Biochemist: The target is bacterial molybdopterin adenylyltransferase: MSQREKISIALLVLSDRVSRGERTDGVEERIEAFLKETGHEFDRVEVIPDEKELITEKLIEWADSGLFDLLLTSGGTGVSPRDVTPEATKPALDREIPGIPEAMRAESLKITDRAVLSRGFAGIRKETMIVNLPGSPKAAVENLAVVFNALIHGIAKAKGDPSDCDPASAKAGS

The starting minibinder is: QKFTYDELKRMEAPVSARIVELEAILREINAAGDGALEPERQRLIATIQALVREEYRYEKMIKAAA

Computed backbone of the complex, before any changes:
């Protein structure tokens, strides 16, 4: 029962400046506080630079390992030339789930019209849900909170009892 | 805080080394794609996940000690 609600969560912080030690990352602490309130914690957190190929390779590596149910990225979703996270993420996805970034943008639009410029993706690779979050600590946790319960439910369904979704009980012709 | 930065690094090191070793084994199992290994694959994943969480807790304590 409660085992289906426990998931493994990793965070990939995407920042040239944080990776070079030129800035302290605030996203990890902010999201971790939110996760603790919901009974979750990070399993792994890494910081890497805003390099498209490196990001794609890491997402594939972590998703294909089987170790993580949820992969969050933070940063690189805006319109700057350095913002390559969406382009790095899309090749790693088997299936896109456009409703996730749509819901996050819709909520952010209540706060700022600049939310229309967010280019993040979300989707699934093998058994791992991948979600792009913005780079600011406040925006990252606000966006995650919008969709978090749906993410947990979707992950639990994917790892739970597939037999519950059997349509064999749909109407029979006789 | 109970432990120094250096003590925490020393305590973390064997956990990190074990993760590297077990992740290499997991990569071999994943690459083989042998369904008969699925129970062993799942046990290995659970073992690595526990170690990865332990490593993360050390990293947090190390950051606080720095």
């Amino acid at each position: 029962m409660s085992q289906r609600e426990k998931i493994s969560i990793a965070l990939l912080v995407l920042s040239d400046r944080v990776s070079r030690g030129e800035r302290t990352d605030g996203v990890e602490e902010r999201i971790e506080a939110f996760l603790k309130e919901t009974g979750h914690e990070f399993d792994r957190v890494e910081v890497i630079p805003d390099e498209k190929e490196l990001i794609t390779e890491k997402l594939i590596e972590w998703a294909d390992s089987g170790l993580f149910d949820l992969l969050l990225t933070s940063g690189g979703t805006g319109v700057s030339p350095r913002d390559v996270t969406p382009e790095a993420t899309k090749p790693a996805l088997d299936r896109e789930i456009p409703g996730i970034p749509e819901a996050m943008r819709a909520e952010s639009l209540k706060i700022t019209d600049r939310a229309v410029l967010s280019r993040g993706f979300a989707g699934i690779r093998k058994e791992t849900m991948i979600v792009n979050l913005p780079g600011s600590p406040k925006a990252a946790v606000e966006n995650l909170a919008v969709v978090f319960n749906a993410l947990i439910h979707g992950i639990a369904k994917a790892k739970g009892d597939p037999s519950d979704c059997d349509p064999a009980s749909a109407k029979a012709g006789s | 805080q109970k432990f120094t930065y250096d003590e925490l690094k020393r305590m973390e090191a064997p956990v990190s080394a074990r993760i590297v070793e077990l992740e290499a084994i997991l990569r071999e199992i994943n690459a083989a794609g042998d369904g008969a290994l699925e129970p062993e694959r799942q046990r290995l994943i659970a073992t690595i996940q526990a170690l990865v969480r332990e490593e993360y807790r050390y990293e947090k304590m190390i950051k606080a000690a720095a």

Structural biologist: All structures and changes in binding here are computed, not measured.

Biochemist: Does E23K+L26P+R53H leave the target bound more firmly than the starting design does?

Structural biologist: No, far less firmly in the prediction, with no reliable placement. Binder E23 pairs with target R44, L26 rests against target L67, and R53 pairs with target E41 and D43. The swaps reverse one charge, largely remove another and put proline in a helix; any could be responsible.

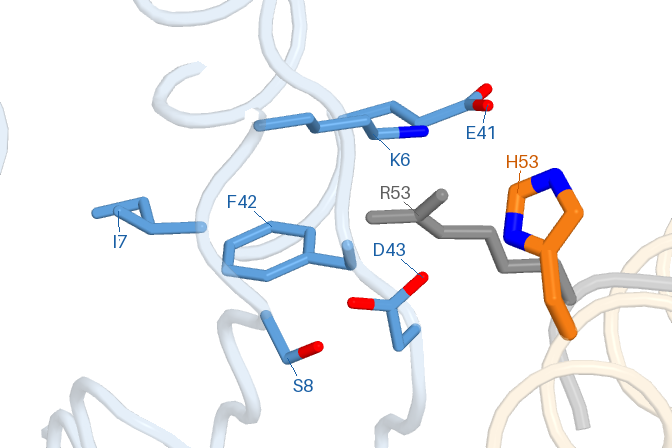
R53H near target E41 and D43, with the old side chain gray, the new orange and target residues blue. These views use one predicted model apiece and draw its polar contacts as dashes; a bond that most other predictions lack is treated as absent in the text.

Biochemist: Does binding rise after V52E+Y56K+K63R?

Structural biologist: No, predicted binding falls sharply, and the pose is uncertain. Binder V52 lies against target D43 and R44, where glutamate might be repelled by the aspartate. Y56 hydrogen-bonds to target E28 and E32 and covers F42 and V45, while K63 pairs with target E28.

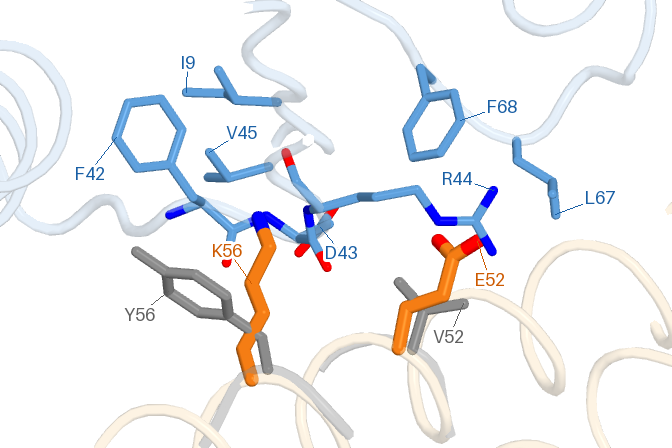
Y56K and V52E overlaid on the earlier pose, near target F42, D43 and R44.

Biochemist: Does S16T+Y56R+A65M improve or worsen binding?

Structural biologist: Neither; it looks neutral in the model, so we keep the starting design. Binder positions 16 and 65 make no lasting contact. R56 forms salt bridges with target E28 and E32, hydrogen-bonds to F42's backbone and still leans on F42, plausibly compensating for the lost ring.

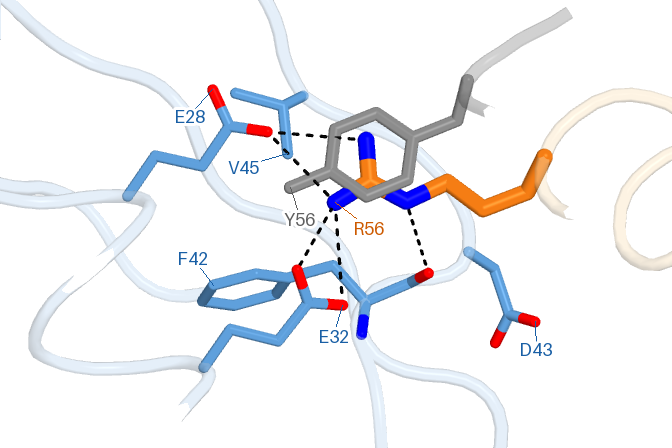
Y56R with target E28, E32 and F42.

Biochemist: Could R53H+K63R weaken the interaction?

Structural biologist: Yes, it likely weakens it greatly. R63 keeps the salt bridge to target E28, but the shorter, mostly neutral H53 offers target E41 and D43 hydrogen bonds in place of charge pairs, making it my suspect. Binder N30 and I45 also lose contact with target D64 and G66, respectively.

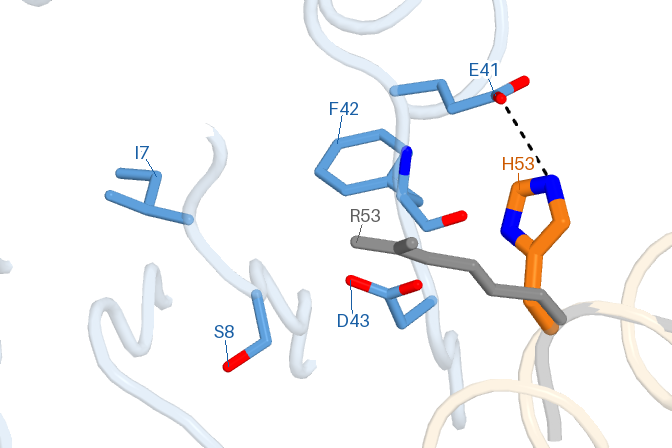
R53H with target E41, F42 and D43.

Biochemist: Is E12K+E59K expected to increase affinity?

Structural biologist: Yes, an increase is expected, and this becomes the working design. Neither glutamate holds the target steadily, nor does K12, but K59 hydrogen-bonds to the backbone of target V45. Trading two acids for bases may also suit this acidic surface.

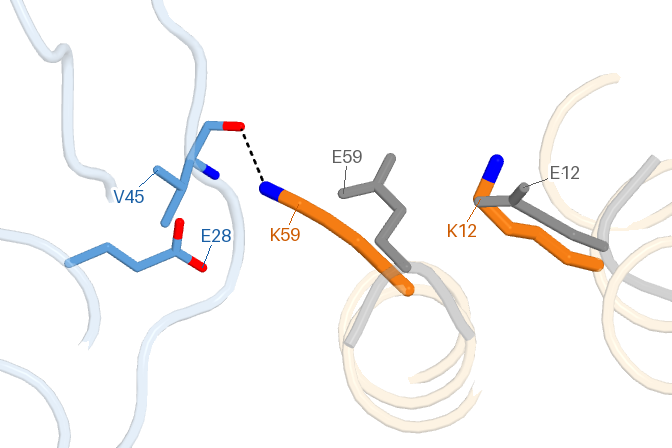
E59K and E12K, with target E28 and V45.

Biochemist: Relative to the working design, is E23R+I45V tighter or looser?

Structural biologist: Much looser by prediction, without a dependable pose. Arginine at 23 would face target R44 with a like charge, and valine shortens the side chain resting on target G66.

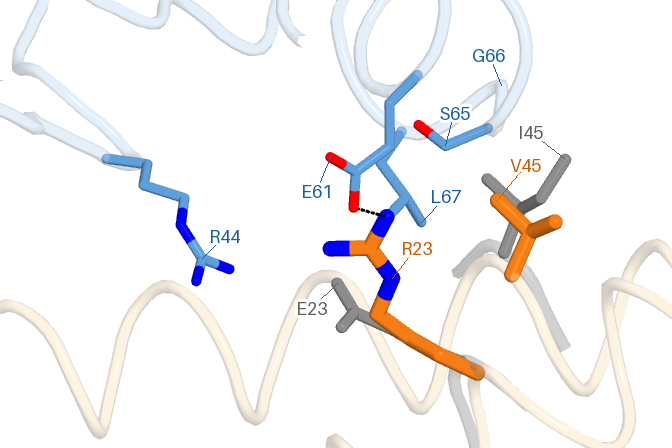
E23R and I45V near target R44, G66 and L67.

Biochemist: Does E23R+N30R+Q49E hold the target more firmly?

Structural biologist: No, far less firmly in the model, which finds no convincing arrangement. Besides reversing the charge facing target R44, this replaces two neutral amides that bond to target backbone: N30 at D64 and S65, and Q49 at L67.

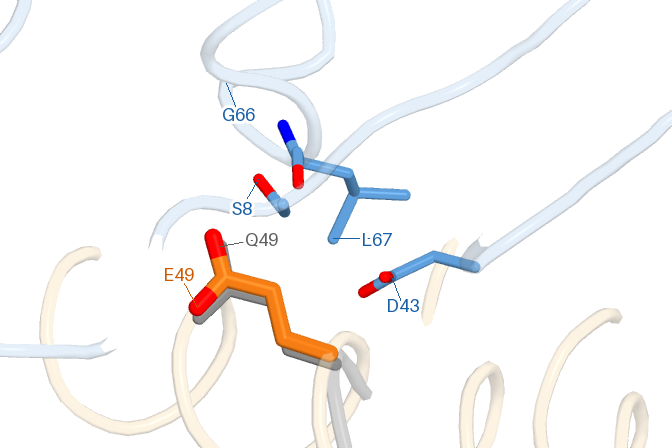
Q49E overlaid on the earlier pose, near target D43 and L67.

Biochemist: Does binding rise after R41L+Y56I?

Structural biologist: No, computed binding drops steeply, leaving the pose unresolved. Binder R41 only grazes target S65 and G66, whereas Y56 bonds to target E28 and spreads over F42, D43 and V45. Isoleucine lacks the reach and polar tip that tyrosine and arginine share, which may matter.

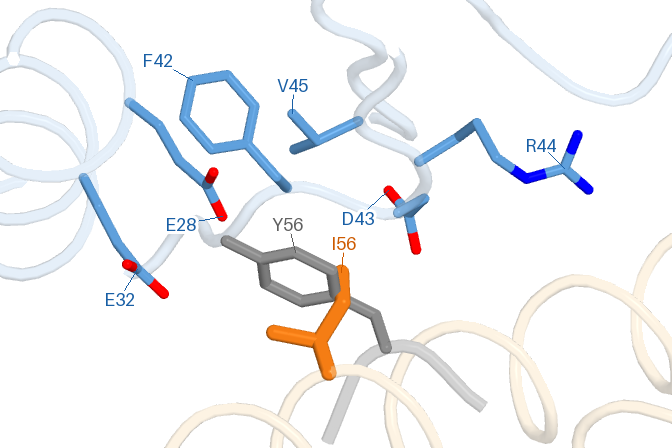
Y56I near target E28, F42 and V45.

Biochemist: Does I48V+Q49F+R57L improve or worsen binding?

Structural biologist: It improves predicted binding and becomes the working design. V48 keeps isoleucine's contact with target L67. F49 gives up the backbone bond to L67 and settles against target S8 and D43. L57 loses a salt bridge to target E41, while binder R27 gains one to target E61. With other contacts lost too, the gain has no obvious source.

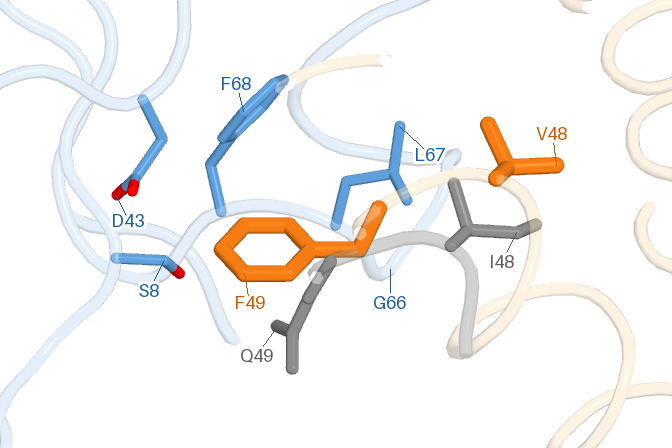
Q49F and I48V with target S8, D43 and L67.

Biochemist: Could E23R+K59E+K63L weaken the interaction?

Structural biologist: Yes, probably severely; no trustworthy pose emerges. Binder K63 has no stable partner here, but E23 pairs with target R44 and K59 bonds to target V45's backbone. Both charge reversals would put like charges together, at target R44 and E28.

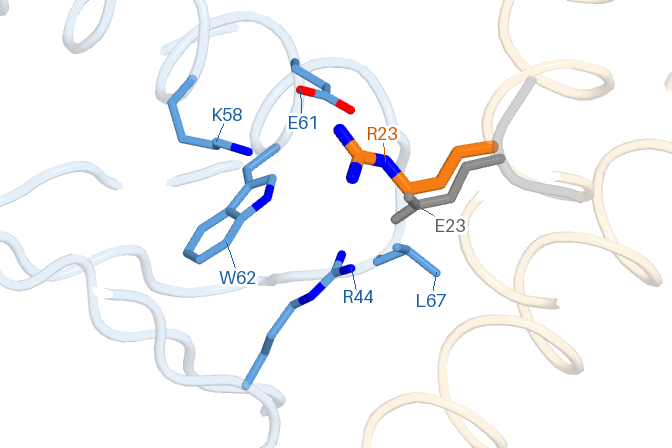
E23R overlaid on the earlier pose, near target R44 and E61.

Biochemist: Is F49Q+V52L+K63R expected to increase affinity?

Structural biologist: Yes, an increase is expected, giving a new working design. Q49 recovers its bond to target L67's backbone. Position 52 shifts from target R44 to D43 and F68, the longer leucine reaching an aromatic partner. R63 engages target E28, E29 and E32 where lysine held nothing. Binder L26 also regains target L67, though R27's salt bridge goes. No swap earns sole credit.

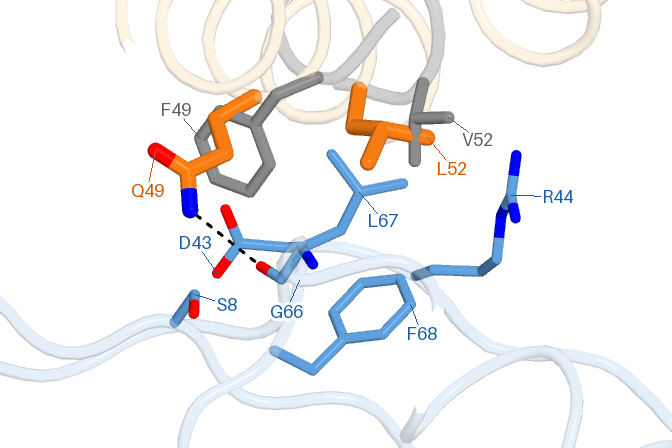
F49Q and V52L with target D43, L67 and F68.

Biochemist: Is I45R+K60A tighter or looser than that?

Structural biologist: Much looser, as modelled. R45 trades packing on target G66 and L67 for a bond to G66's backbone, and brings positive charge near target K159. A60 hardly reaches target E32, losing lysine's salt bridge. Binder N30 also lets go of target D64.

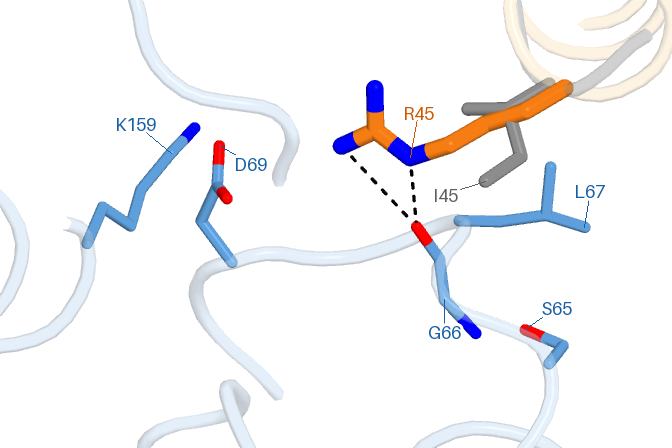
I45R with target G66, L67 and K159.

Biochemist: Does L26V+R53G+R63N bind more firmly?

Structural biologist: No, the prediction is far weaker, with no settled pose. The swaps remove the arginines paired with target D43 and with E28, E29 and E32, and shorten the leucine on target L67. Glycine may also loosen the helix.

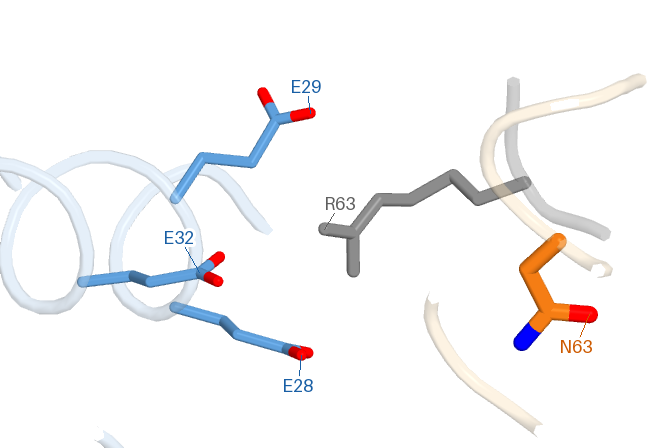
R63N overlaid on the earlier pose, near target E28, E29 and E32.

Biochemist: Does binding rise after V48P+R53E+K59R?

Structural biologist: No, it falls heavily in the prediction, and placement is unclear. Proline could distort the helix where V48 meets target L67, and E53 would confront target D43 with another acid. K59R preserves the charge now paired with target E28, so it seems less suspect.

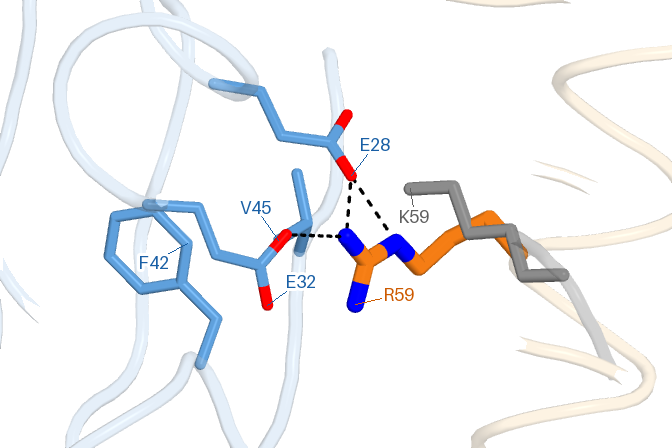
K59R near target E28 and E32.

Biochemist: Does L26I+N30R+L52R improve or worsen binding?

Structural biologist: It greatly worsens modelled binding, with no credible pose. R52 would push a charge toward hydrophobic target F68, R30 may be too long for asparagine's bonds to target D64 and S65, and I26 reshapes the contact with target L67.

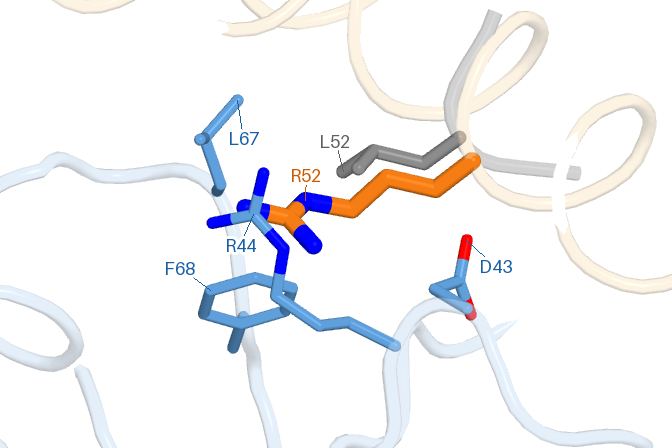
L52R overlaid on the earlier pose, near target D43, R44 and F68.

Biochemist: Could R41N+Y56H+R63H weaken the interaction?

Structural biologist: Yes, a large loss is predicted, and the pose is doubtful. Binder R41 is peripheral, but Y56 and R63 both engage target E28 and E32. Histidine is shorter than either and mostly uncharged, so it probably serves those acids poorly.

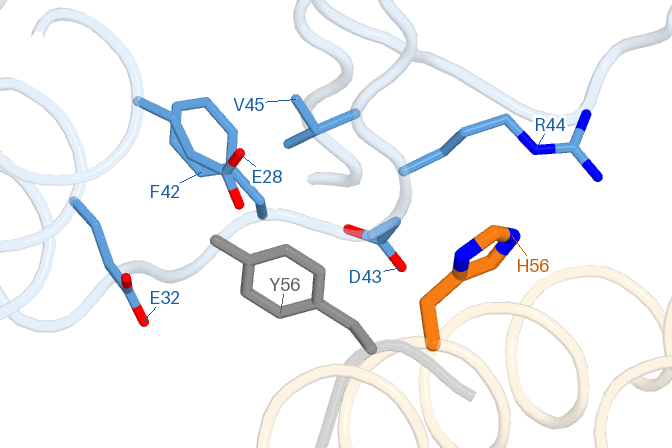
Y56H overlaid on the earlier pose, near target E28, E32 and F42.

Biochemist: Is I19R+R41F+Q49E expected to increase affinity?

Structural biologist: No, a large decrease is expected, without a reliable pose. Binder I19 and R41 only brush the target, but R19 would sit near target R44. E49 loses the amide that bonds to target L67's backbone and, unlike the tolerated phenylalanine, adds negative charge near target D43.

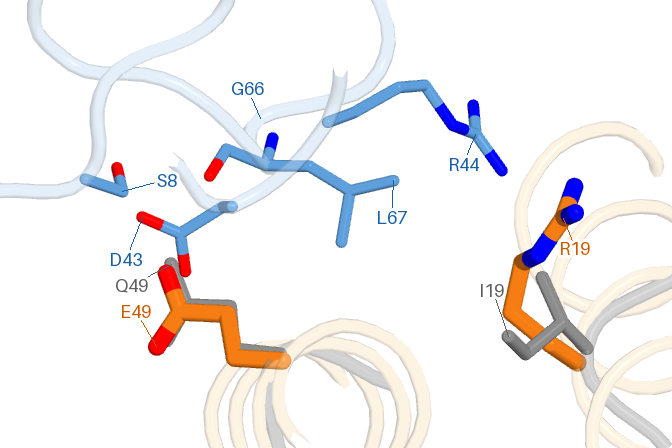
Q49E and I19R overlaid on the earlier pose, near target D43, R44 and L67.

Biochemist: Is N30Q+R41N+V48L tighter or looser?

Structural biologist: Far looser by prediction, with no clear placement. The earlier contacts don't readily explain so large a loss. Glutamine might overshoot the backbone of target D64 and S65, or leucine fit target L67 less well than valine and isoleucine.

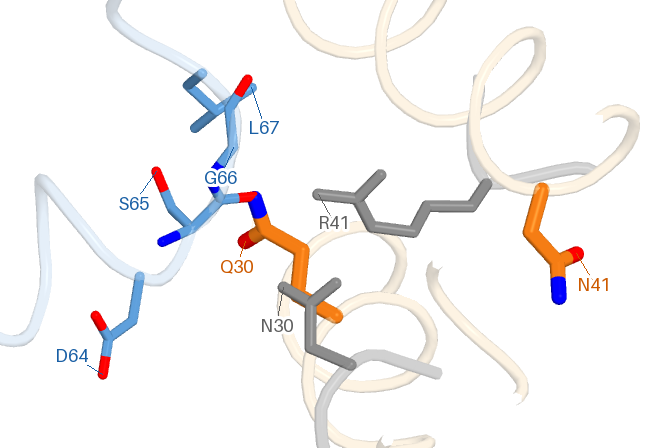
N30Q and R41N overlaid on the earlier pose, near target D64, S65 and G66.

Biochemist: Which design comes out best, and what does this target want?

Structural biologist: The one carrying E12K+I48V+V52L+R57L+E59K+K63R, predicted to bind far better than the start, with a confidently modelled interface: QKFTYDELKRMKAPVSARIVELEAILREINAAGDGALEPERQRLIATVQALLREEYLYKKMIRAAA

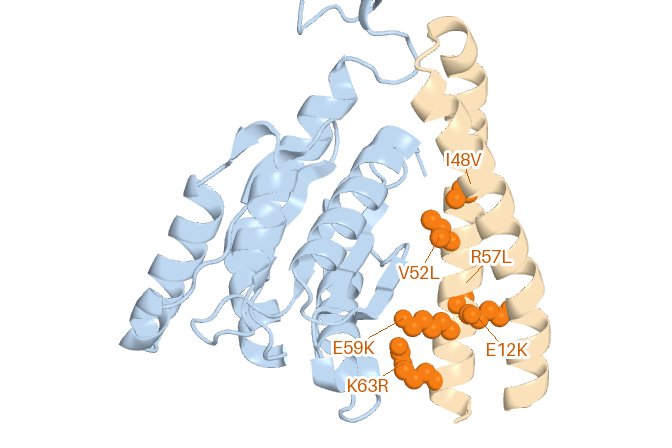
The final complex, target pale blue and binder pale orange, with side chains changed from the start as orange spheres.

Structural biologist: The predictions favor hydrophobic binder residues at 26, 45, 48 and 52 around target L67 and F68, with N30 and Q49 bonding to nearby backbone, though phenylalanine also serves at 49. They favor matched charges: E23 against target R44, R53 against target D43, and K59, K60 and R63 against the patch of target E28, E29 and E32. Position 56 suits tyrosine or arginine, both long with polar tips.

They argue against reversing those charges, putting proline in the helices, charging the hydrophobic positions, or shortening 53 and 56. Every step combines swaps, so each individual preference remains an inference.